The starting design was a 125-residue nanobody modelled against the UPF0125 protein HND53_11910 from Pseudomonadota, possibly a single domain of it. All structures and outcomes were computed, and no affinity was measured. Numbering is sequential along each chain.

Target: MEPNETISVEVIYIEPNSENSLKLDLVKGSNIEQAIKTSGLLDCFPEIDLSVNKVGIFSKIQTLDTILQSGDRVEIYRPLLADPKEARRQRAKKK

Starting design: QVQLVESGGGSVQAGGSLRLSCAASGQTDSIKTFGWFRQAPGKEREGVAALERSDGTTYYADSVKGRFTVSLDNAKNTVYLQMNSLKPEDTALYYCAAVGAYLENPFNLRLYMYWGQGTQVTVSA

A model of the two together, with the target as the first chain:
Amino acid sequence: MEPNETISVEVIYIEPNSENSLKLDLVKGSNIEQAIKTSGLLDCFPEIDLSVNKVGIFSKIQTLDTILQSGDRVEIYRPLLADPKEARRQRAKKK
Amino acid sequence: QVQLVESGGGSVQAGGSLRLSCAASGQTDSIKTFGWFRQAPGKEREGVAALERSDGTTYYADSVKGRFTVSLDNAKNTVYLQMNSLKPEDTALYYCAAVGAYLENPFNLRLYMYWGQGTQVTVSA
């Protein structure tokens, strides 16, 4: 069953080696949480936890229930780390 | 949800040709991008070719441009990789992959959700 109207959005997990952007079609009225779940990024990056990771659109923090418009870029941010040594260690673990 | 099965691998002399097939089954309507990847012994898996389902846009690694062609038969849910002018360095395990999105980098293997088990291609000098 084809949706009557769709939007096209980009979803990216922001990290140092950021070639993980993808573009998907969603039903008009979809929100950030739906975009992230539909993208498959939670499977690709199991460290993402939407109760911890902040999300946003074009570098502005948003809530998961924010309604998207076509052309939006949904961003998942890494948790803020206060300790630079811990941030380096987490990057090394991903390698 | 989606299963991919490759076939068509084998042994061939340098200069020869092979055609790989990748049959998709299950909830295939969700697939937007197909990719072909390969892994030679001792090397990392690398992108070879990719195809966007909506308009048939194709992408090729520089090492295979002009020799390999990716195509899709939507009626059979089967993507093909025609490999011509094969060289010994093309020897690898070839994988079919698929994802429900269009990728900024279609060779980013980490973003492909579905993978086949691979089919071996061996090219003799």
């Amino acid at each position: 069953m084809e949706p009557n109207e769709t939007i096209s959005v980009e979803v990216i997990y922001i990290e140092p080696n950021s070639e993980n952007s993808l573009k998907l079609d969603l039903v008009k009225g979809s929100n950030i949480e739906q975009a992230i779940k539909t993208s498959g990024l939670l499977d690709c990056f199991p460290e993402i936890d939407l109760s911890v990771n902040k999300v946003g659109i074009f570098s502005k923090i948003q809530t998961l229930d924010t309604i998207l418009q076509s052309g939006d870029r949904v961003e998942i941010y890494r948790p803020l780390l206060a300790d630079p040594k811990e941030a380096r260690r987490q990057r090394a673990k991903k390698k | 949800q989606v299963q991919l099965v490759e076939s068509g691998g084998g042994s061939v002399q340098a200069g020869g040709s092979l055609r790989l097939s990748c049959a998709a089954s299950g909830q295939t309507d969700s697939i937007k991008t197909f990719g072909w990847f390969r892994q030679a012994p001792g090397k990392e898996r690398e992108g070879v070719a990719a195809l966007e389902r909506s308009d048939g846009t194709t992408y090729y690694a520089d090492s295979v441009k002009g020799r390999f062609t990716v195509s899709l038969d939507n009626a059979k849910n089967t993507v093909y990789l025609q490999m011509n002018s094969l060289k010994p360095e093309d020897t690898a395990l070839y994988y079919c992959a698929a994802v429900g999105a269009y990728l900024e980098n279609p060779f980013n293997l980490r973003l492909y959700m579905y993978w086949g088990q691979g089919t071996q291609v061996t090219v003799s000098a």

The binder sat on the target through CDR3. Binder A101 and L103 rested on target L22, while Y102 and E104 formed backbone hydrogen bonds with target K23 and S21. E104 also lay near the like-charged target E10. Binder N105 and N108 hydrogen-bonded to target E19, R110 lay against target F45, and L111 against target N20. Each design mutated the best binder so far, called the template.

The predicted consequence of L103F was greatly weakened binding. Leucine had packed against target L22, and the variant could not be placed reliably. The larger ring may not have fitted these surroundings.

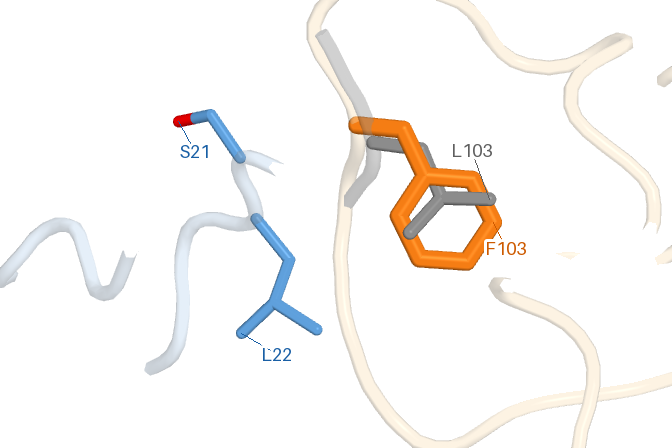
L103F laid onto the template's pose near target S21 and L22, with the old side chain gray, the new one orange and target residues blue. Each close-up shows one of several predicted models, with close polar atoms joined by dashes; the text follows the consensus of the predictions, so the two can differ.

With L103W and L111W, the binder was predicted to hold the target far less firmly. The leucines had touched target L22 and N20, and no dependable pose emerged with tryptophans. Two bulky indoles may have crowded the interface.

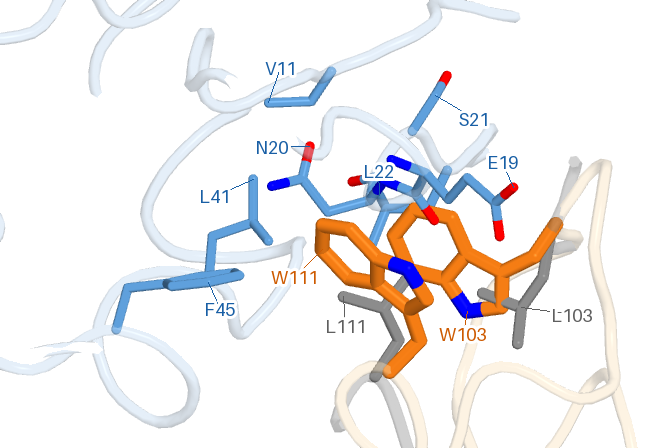
L103W and L111W laid onto the template's pose, with target N20, L22, L41 and F45.

In the M113P and Y114R variant, predicted recognition of the target was better. Methionine had only grazed target G40 and D43, whereas proline packed against G40 and C44. Arginine formed a salt bridge with target D43, where tyrosine had made no lasting contact. Binder R110 also paired with target E15, and E104 lost both its S21 contacts and its unfavorable proximity to E10. Either mutation could have driven the gain, and both entered the template.

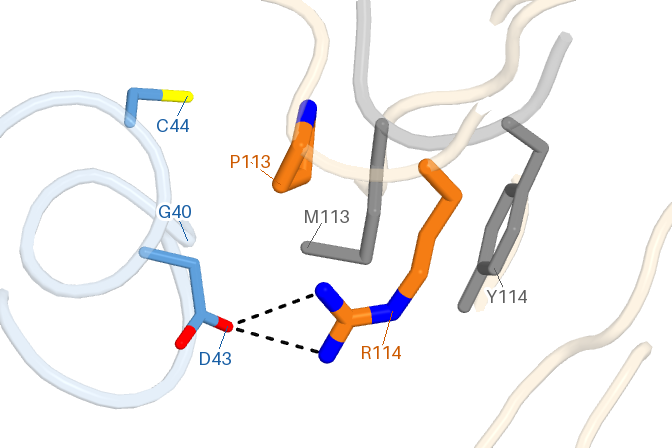
M113P and Y114R with target G40, D43 and C44.

Next to the template, the L103P and R110Y variant was predicted to bind far worse, and its placement was uncertain. Tyrosine could not reproduce arginine's salt bridge with target E15, although it removed a positive charge near target K94. Proline may also have distorted the backbone where leucine had met target L22.

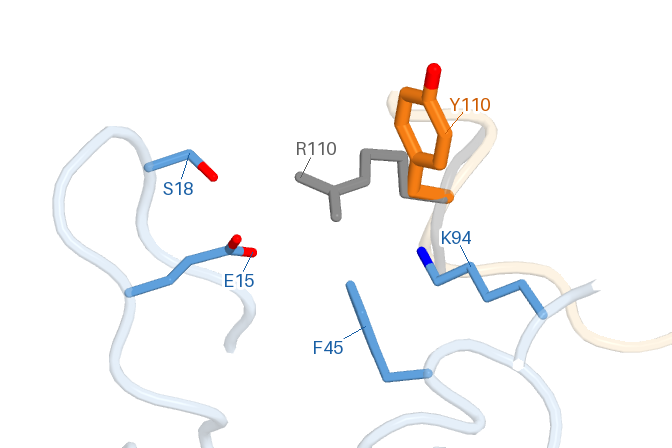
R110Y laid onto the template's pose, with target E15, F45 and K94.

G100N greatly strengthened predicted binding. Glycine had hardly reached target L24, but asparagine hydrogen-bonded to the backbone of target T38, in a helix. Its short amide side chain probably supplied an anchor that glycine could not. This design became the template.

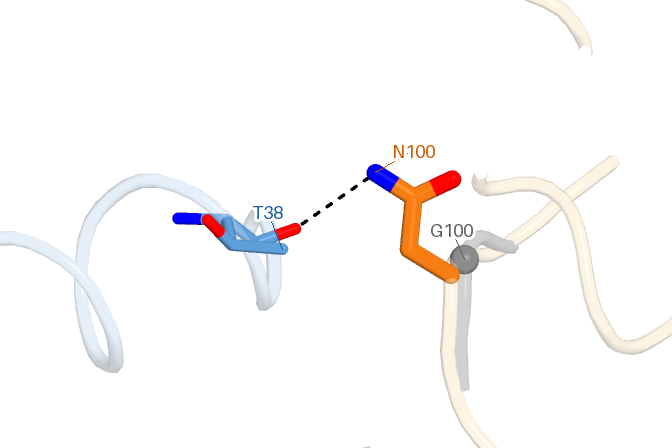
G100N with target T38.

With N100G, A101L and L111M, the modelled hold on the target was far weaker, and no credible pose was found. Glycine removed the side chain that bonded to target T38. An earlier template had docked with glycine there, so changing A101 against target L22, or L111 against target N20, L22 and F45, probably added to the loss.

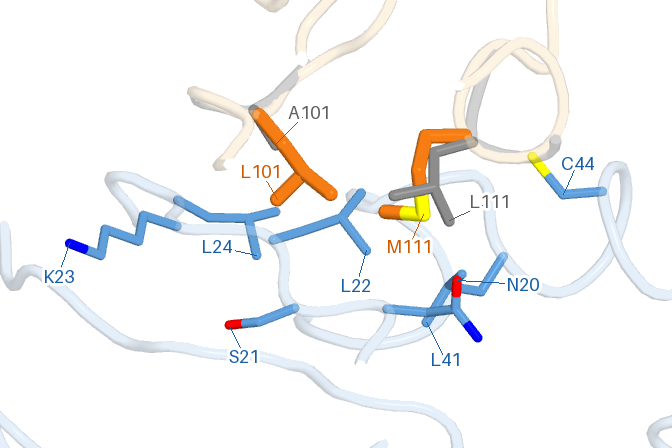
A101L and L111M laid onto the template's pose, with target N20, L22 and L41.

In the Y102D and N108I variant, predicted recognition was poorer. Aspartate kept the backbone hydrogen bond with target K23, and isoleucine packed against target N20, which asparagine had only brushed. Binder R110 switched its salt bridge from target E15 to E47. These contacts did not clearly explain the decline.

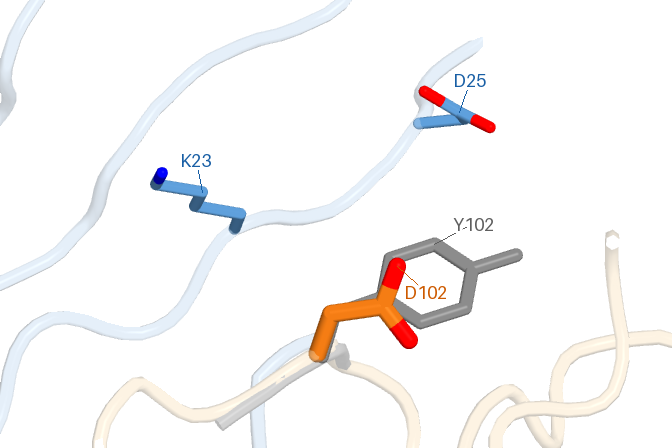
Y102D with target K23 and D25.

Next to the template, the Y102T variant was predicted to bind about equally well. The hydrogen bond with target K23 ran between backbones and survived, suggesting that the aromatic ring was dispensable. The template stayed unchanged.

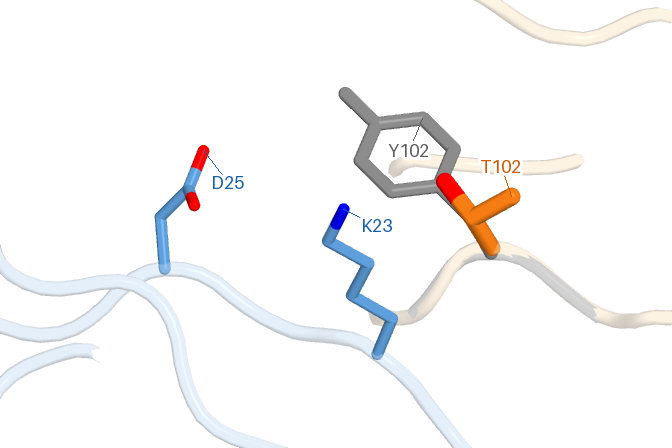
Y102T with target K23 and D25.

The computed consequence of D29F, P113H and R114Y was much weaker binding. Position 29, in CDR1, made no lasting contact as either residue. Histidine traded proline's packing on target G40 and C44 for packing and a hydrogen bond with D43, while tyrosine gave up the D43 salt bridge. The binder's N100 bond to target T38 and R110 bridge to target E15 also disappeared. Renewed contacts with target S21 and E19 apparently did not compensate.

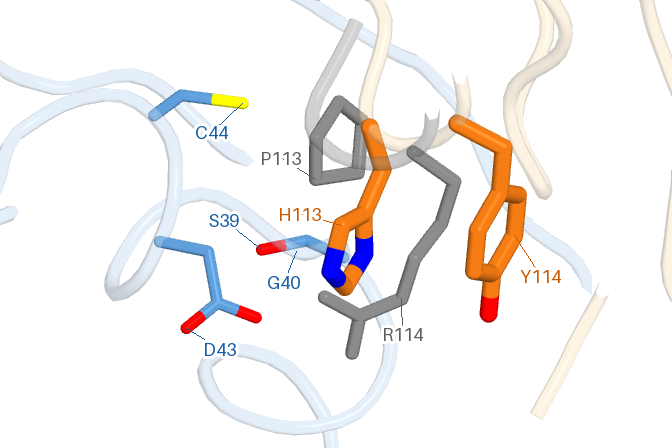
P113H and R114Y with target G40, D43 and C44.

With Y102F, Y112R and P113V, the binder was expected to hold the target far less firmly, and it had no well-defined pose. Phenylalanine could in principle have kept the backbone bond with target K23. Losing proline against target G40 and C44, or placing a charge where Y112 had skimmed C44, seemed likelier causes, but neither was isolated.

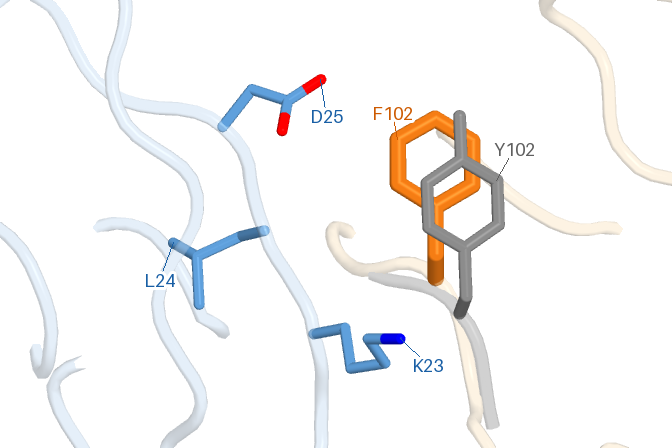
Y102F with target K23, L24 and D25.

When L103F was made on the current template, predicted recognition was far poorer. Leucine's contact with target L22 again gave way to an uncertain pose, so N100, P113 and R114 had not made the ring acceptable.

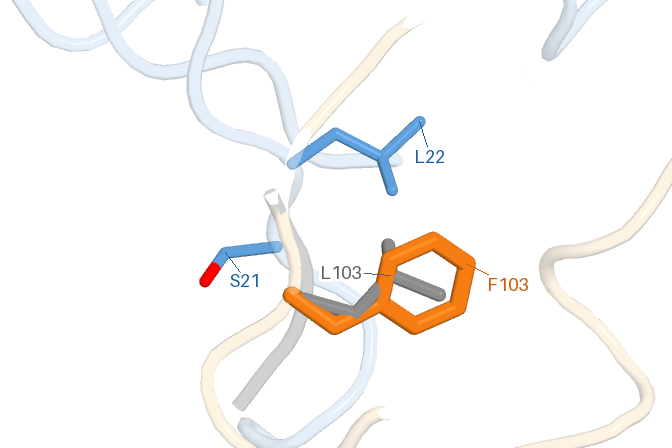
L103F with target S21 and L22.

Next to the template, the Y102T, L103F and L111Y variant was predicted to bind better. Threonine kept the backbone bond with target K23. Phenylalanine reached target N20 as well as L22, and tyrosine added target L41 to leucine's contacts with N20, L22 and F45. Binder E104 and N105 gained backbone hydrogen bonds to target N20. Since L103F alone had been harmful, the ring apparently depended on T102, Y111 or both. All three mutations entered the template.

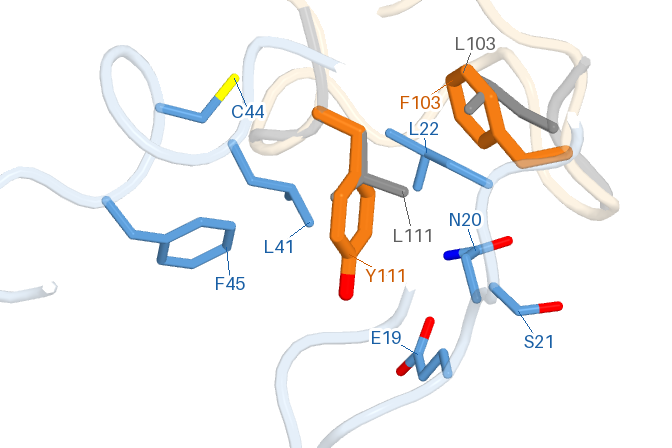
L103F and L111Y with target N20, L22, L41 and F45.

Y111T and R114Q greatly weakened predicted binding and left the pose unresolved. Threonine was probably too small to span target N20, L22, L41 and F45, and neutral glutamine could not form a salt bridge with target D43. Their separate effects were unknown.

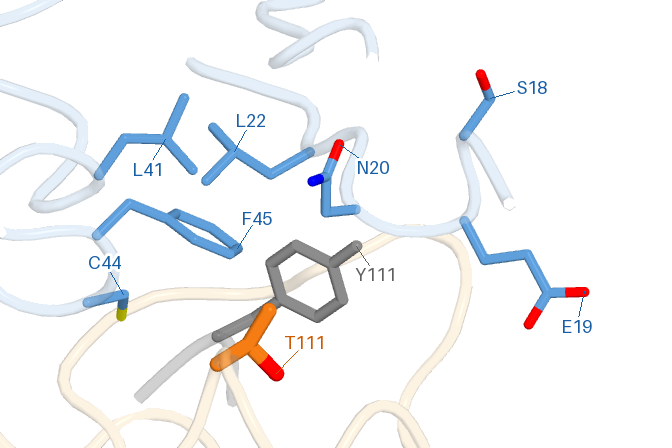
Y111T with target N20, L22, L41 and F45.

With T102I, the binder was predicted to hold the target far less firmly. Isoleucine kept the backbone bond with target K23 and even packed against that residue, so the contacts did not account for the loss. Tyrosine and threonine both carry a hydroxyl, and this position may have preferred some polarity.

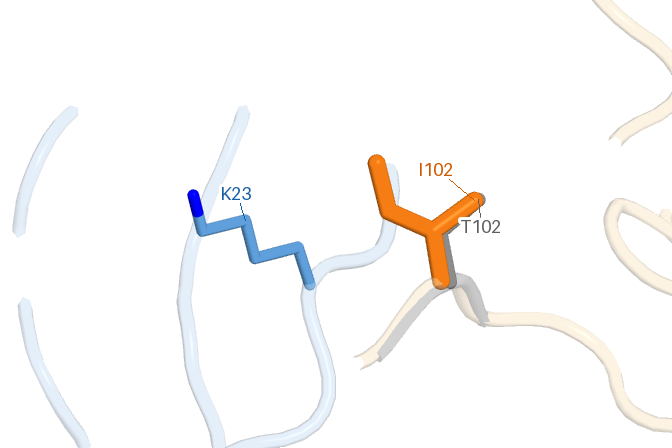
T102I with target K23.

In the F103L and P113M variant, modelled recognition was far poorer. Leucine retained target L22 but lost N20, and methionine retained target G40 but lost C44. A new hydrogen bond from binder Y111 to target E15 apparently did not offset the reduced packing.

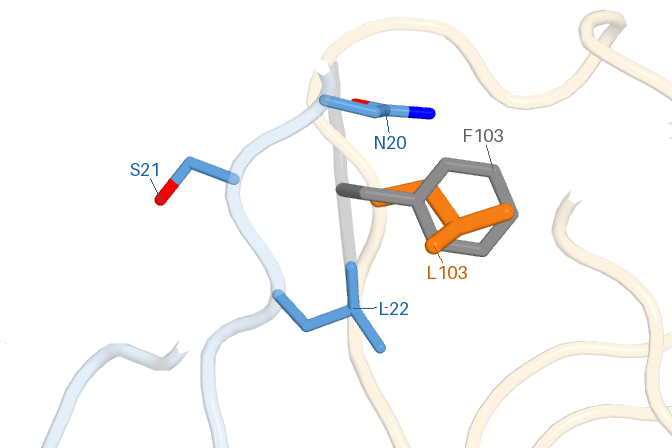
F103L with target N20, S21 and L22.

Next to the template, the F103L variant was predicted to bind worse. Leucine again touched target L22 without reaching N20, supporting a benefit from phenylalanine alongside T102 and Y111. The decline was smaller than with P113M included, suggesting that proline also contributed.

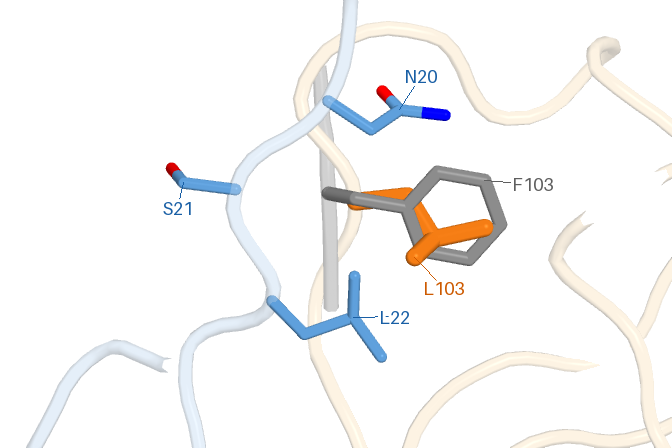
F103L with target N20, S21 and L22.

The predicted consequence of A101I, R110M and P113A was much weaker binding, with no trustworthy placement. Isoleucine added bulk where alanine had met target L22, methionine removed the charge that paired with target E15, and alanine replaced the proline against target G40 and C44. Any of these could have been responsible.

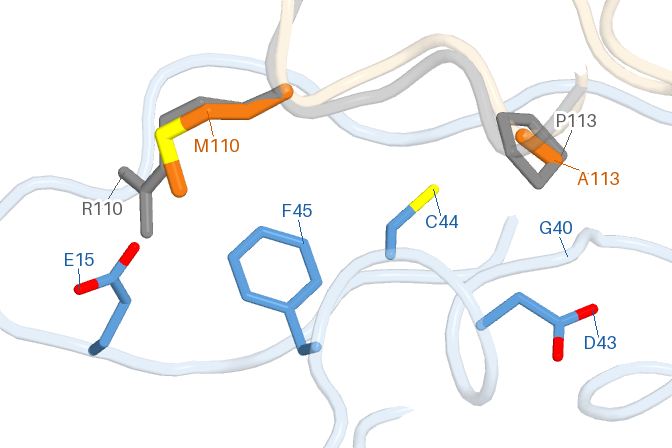
R110M and P113A laid onto the template's pose, with target E15, G40, C44 and F45.

The best design overall carried G100N, Y102T, L103F, L111Y, M113P and Y114R. It was predicted to bind far better than the starting design, and its interface was modelled with confidence. Outside CDR3, the unchanged K32 of CDR1 formed a salt bridge with target D25.

Final design: QVQLVESGGGSVQAGGSLRLSCAASGQTDSIKTFGWFRQAPGKEREGVAALERSDGTTYYADSVKGRFTVSLDNAKNTVYLQMNSLKPEDTALYYCAAVNATFENPFNLRYYPRWGQGTQVTVSA

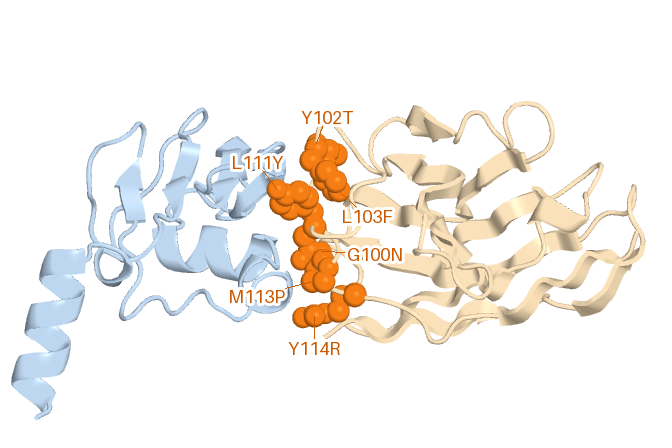
The final complex, with the target pale blue, the binder pale orange and side chains differing from the start as orange spheres.

For this target, the predictions favored a CDR3 that paired its backbone with target K23 and covered the surface formed by target N20, L22, L41 and F45. That surface suited binder F103 and Y111 in the presence of T102. Asparagine at binder position 100, bonding to the target T38 backbone, gave the clearest gain from a single mutation. The favored designs also kept a small alanine at 101, proline at 113 against target G40 and C44, and arginines at 110 and 114 opposite the acidic target E15 and D43, although the evidence for these came from combined mutations. The predictions disfavored isoleucine at 102, phenylalanine at 103 while Y102 and L111 remained, and paired tryptophans at 103 and 111, as well as combinations that enlarged A101, shrank Y111, replaced P113 or removed either arginine.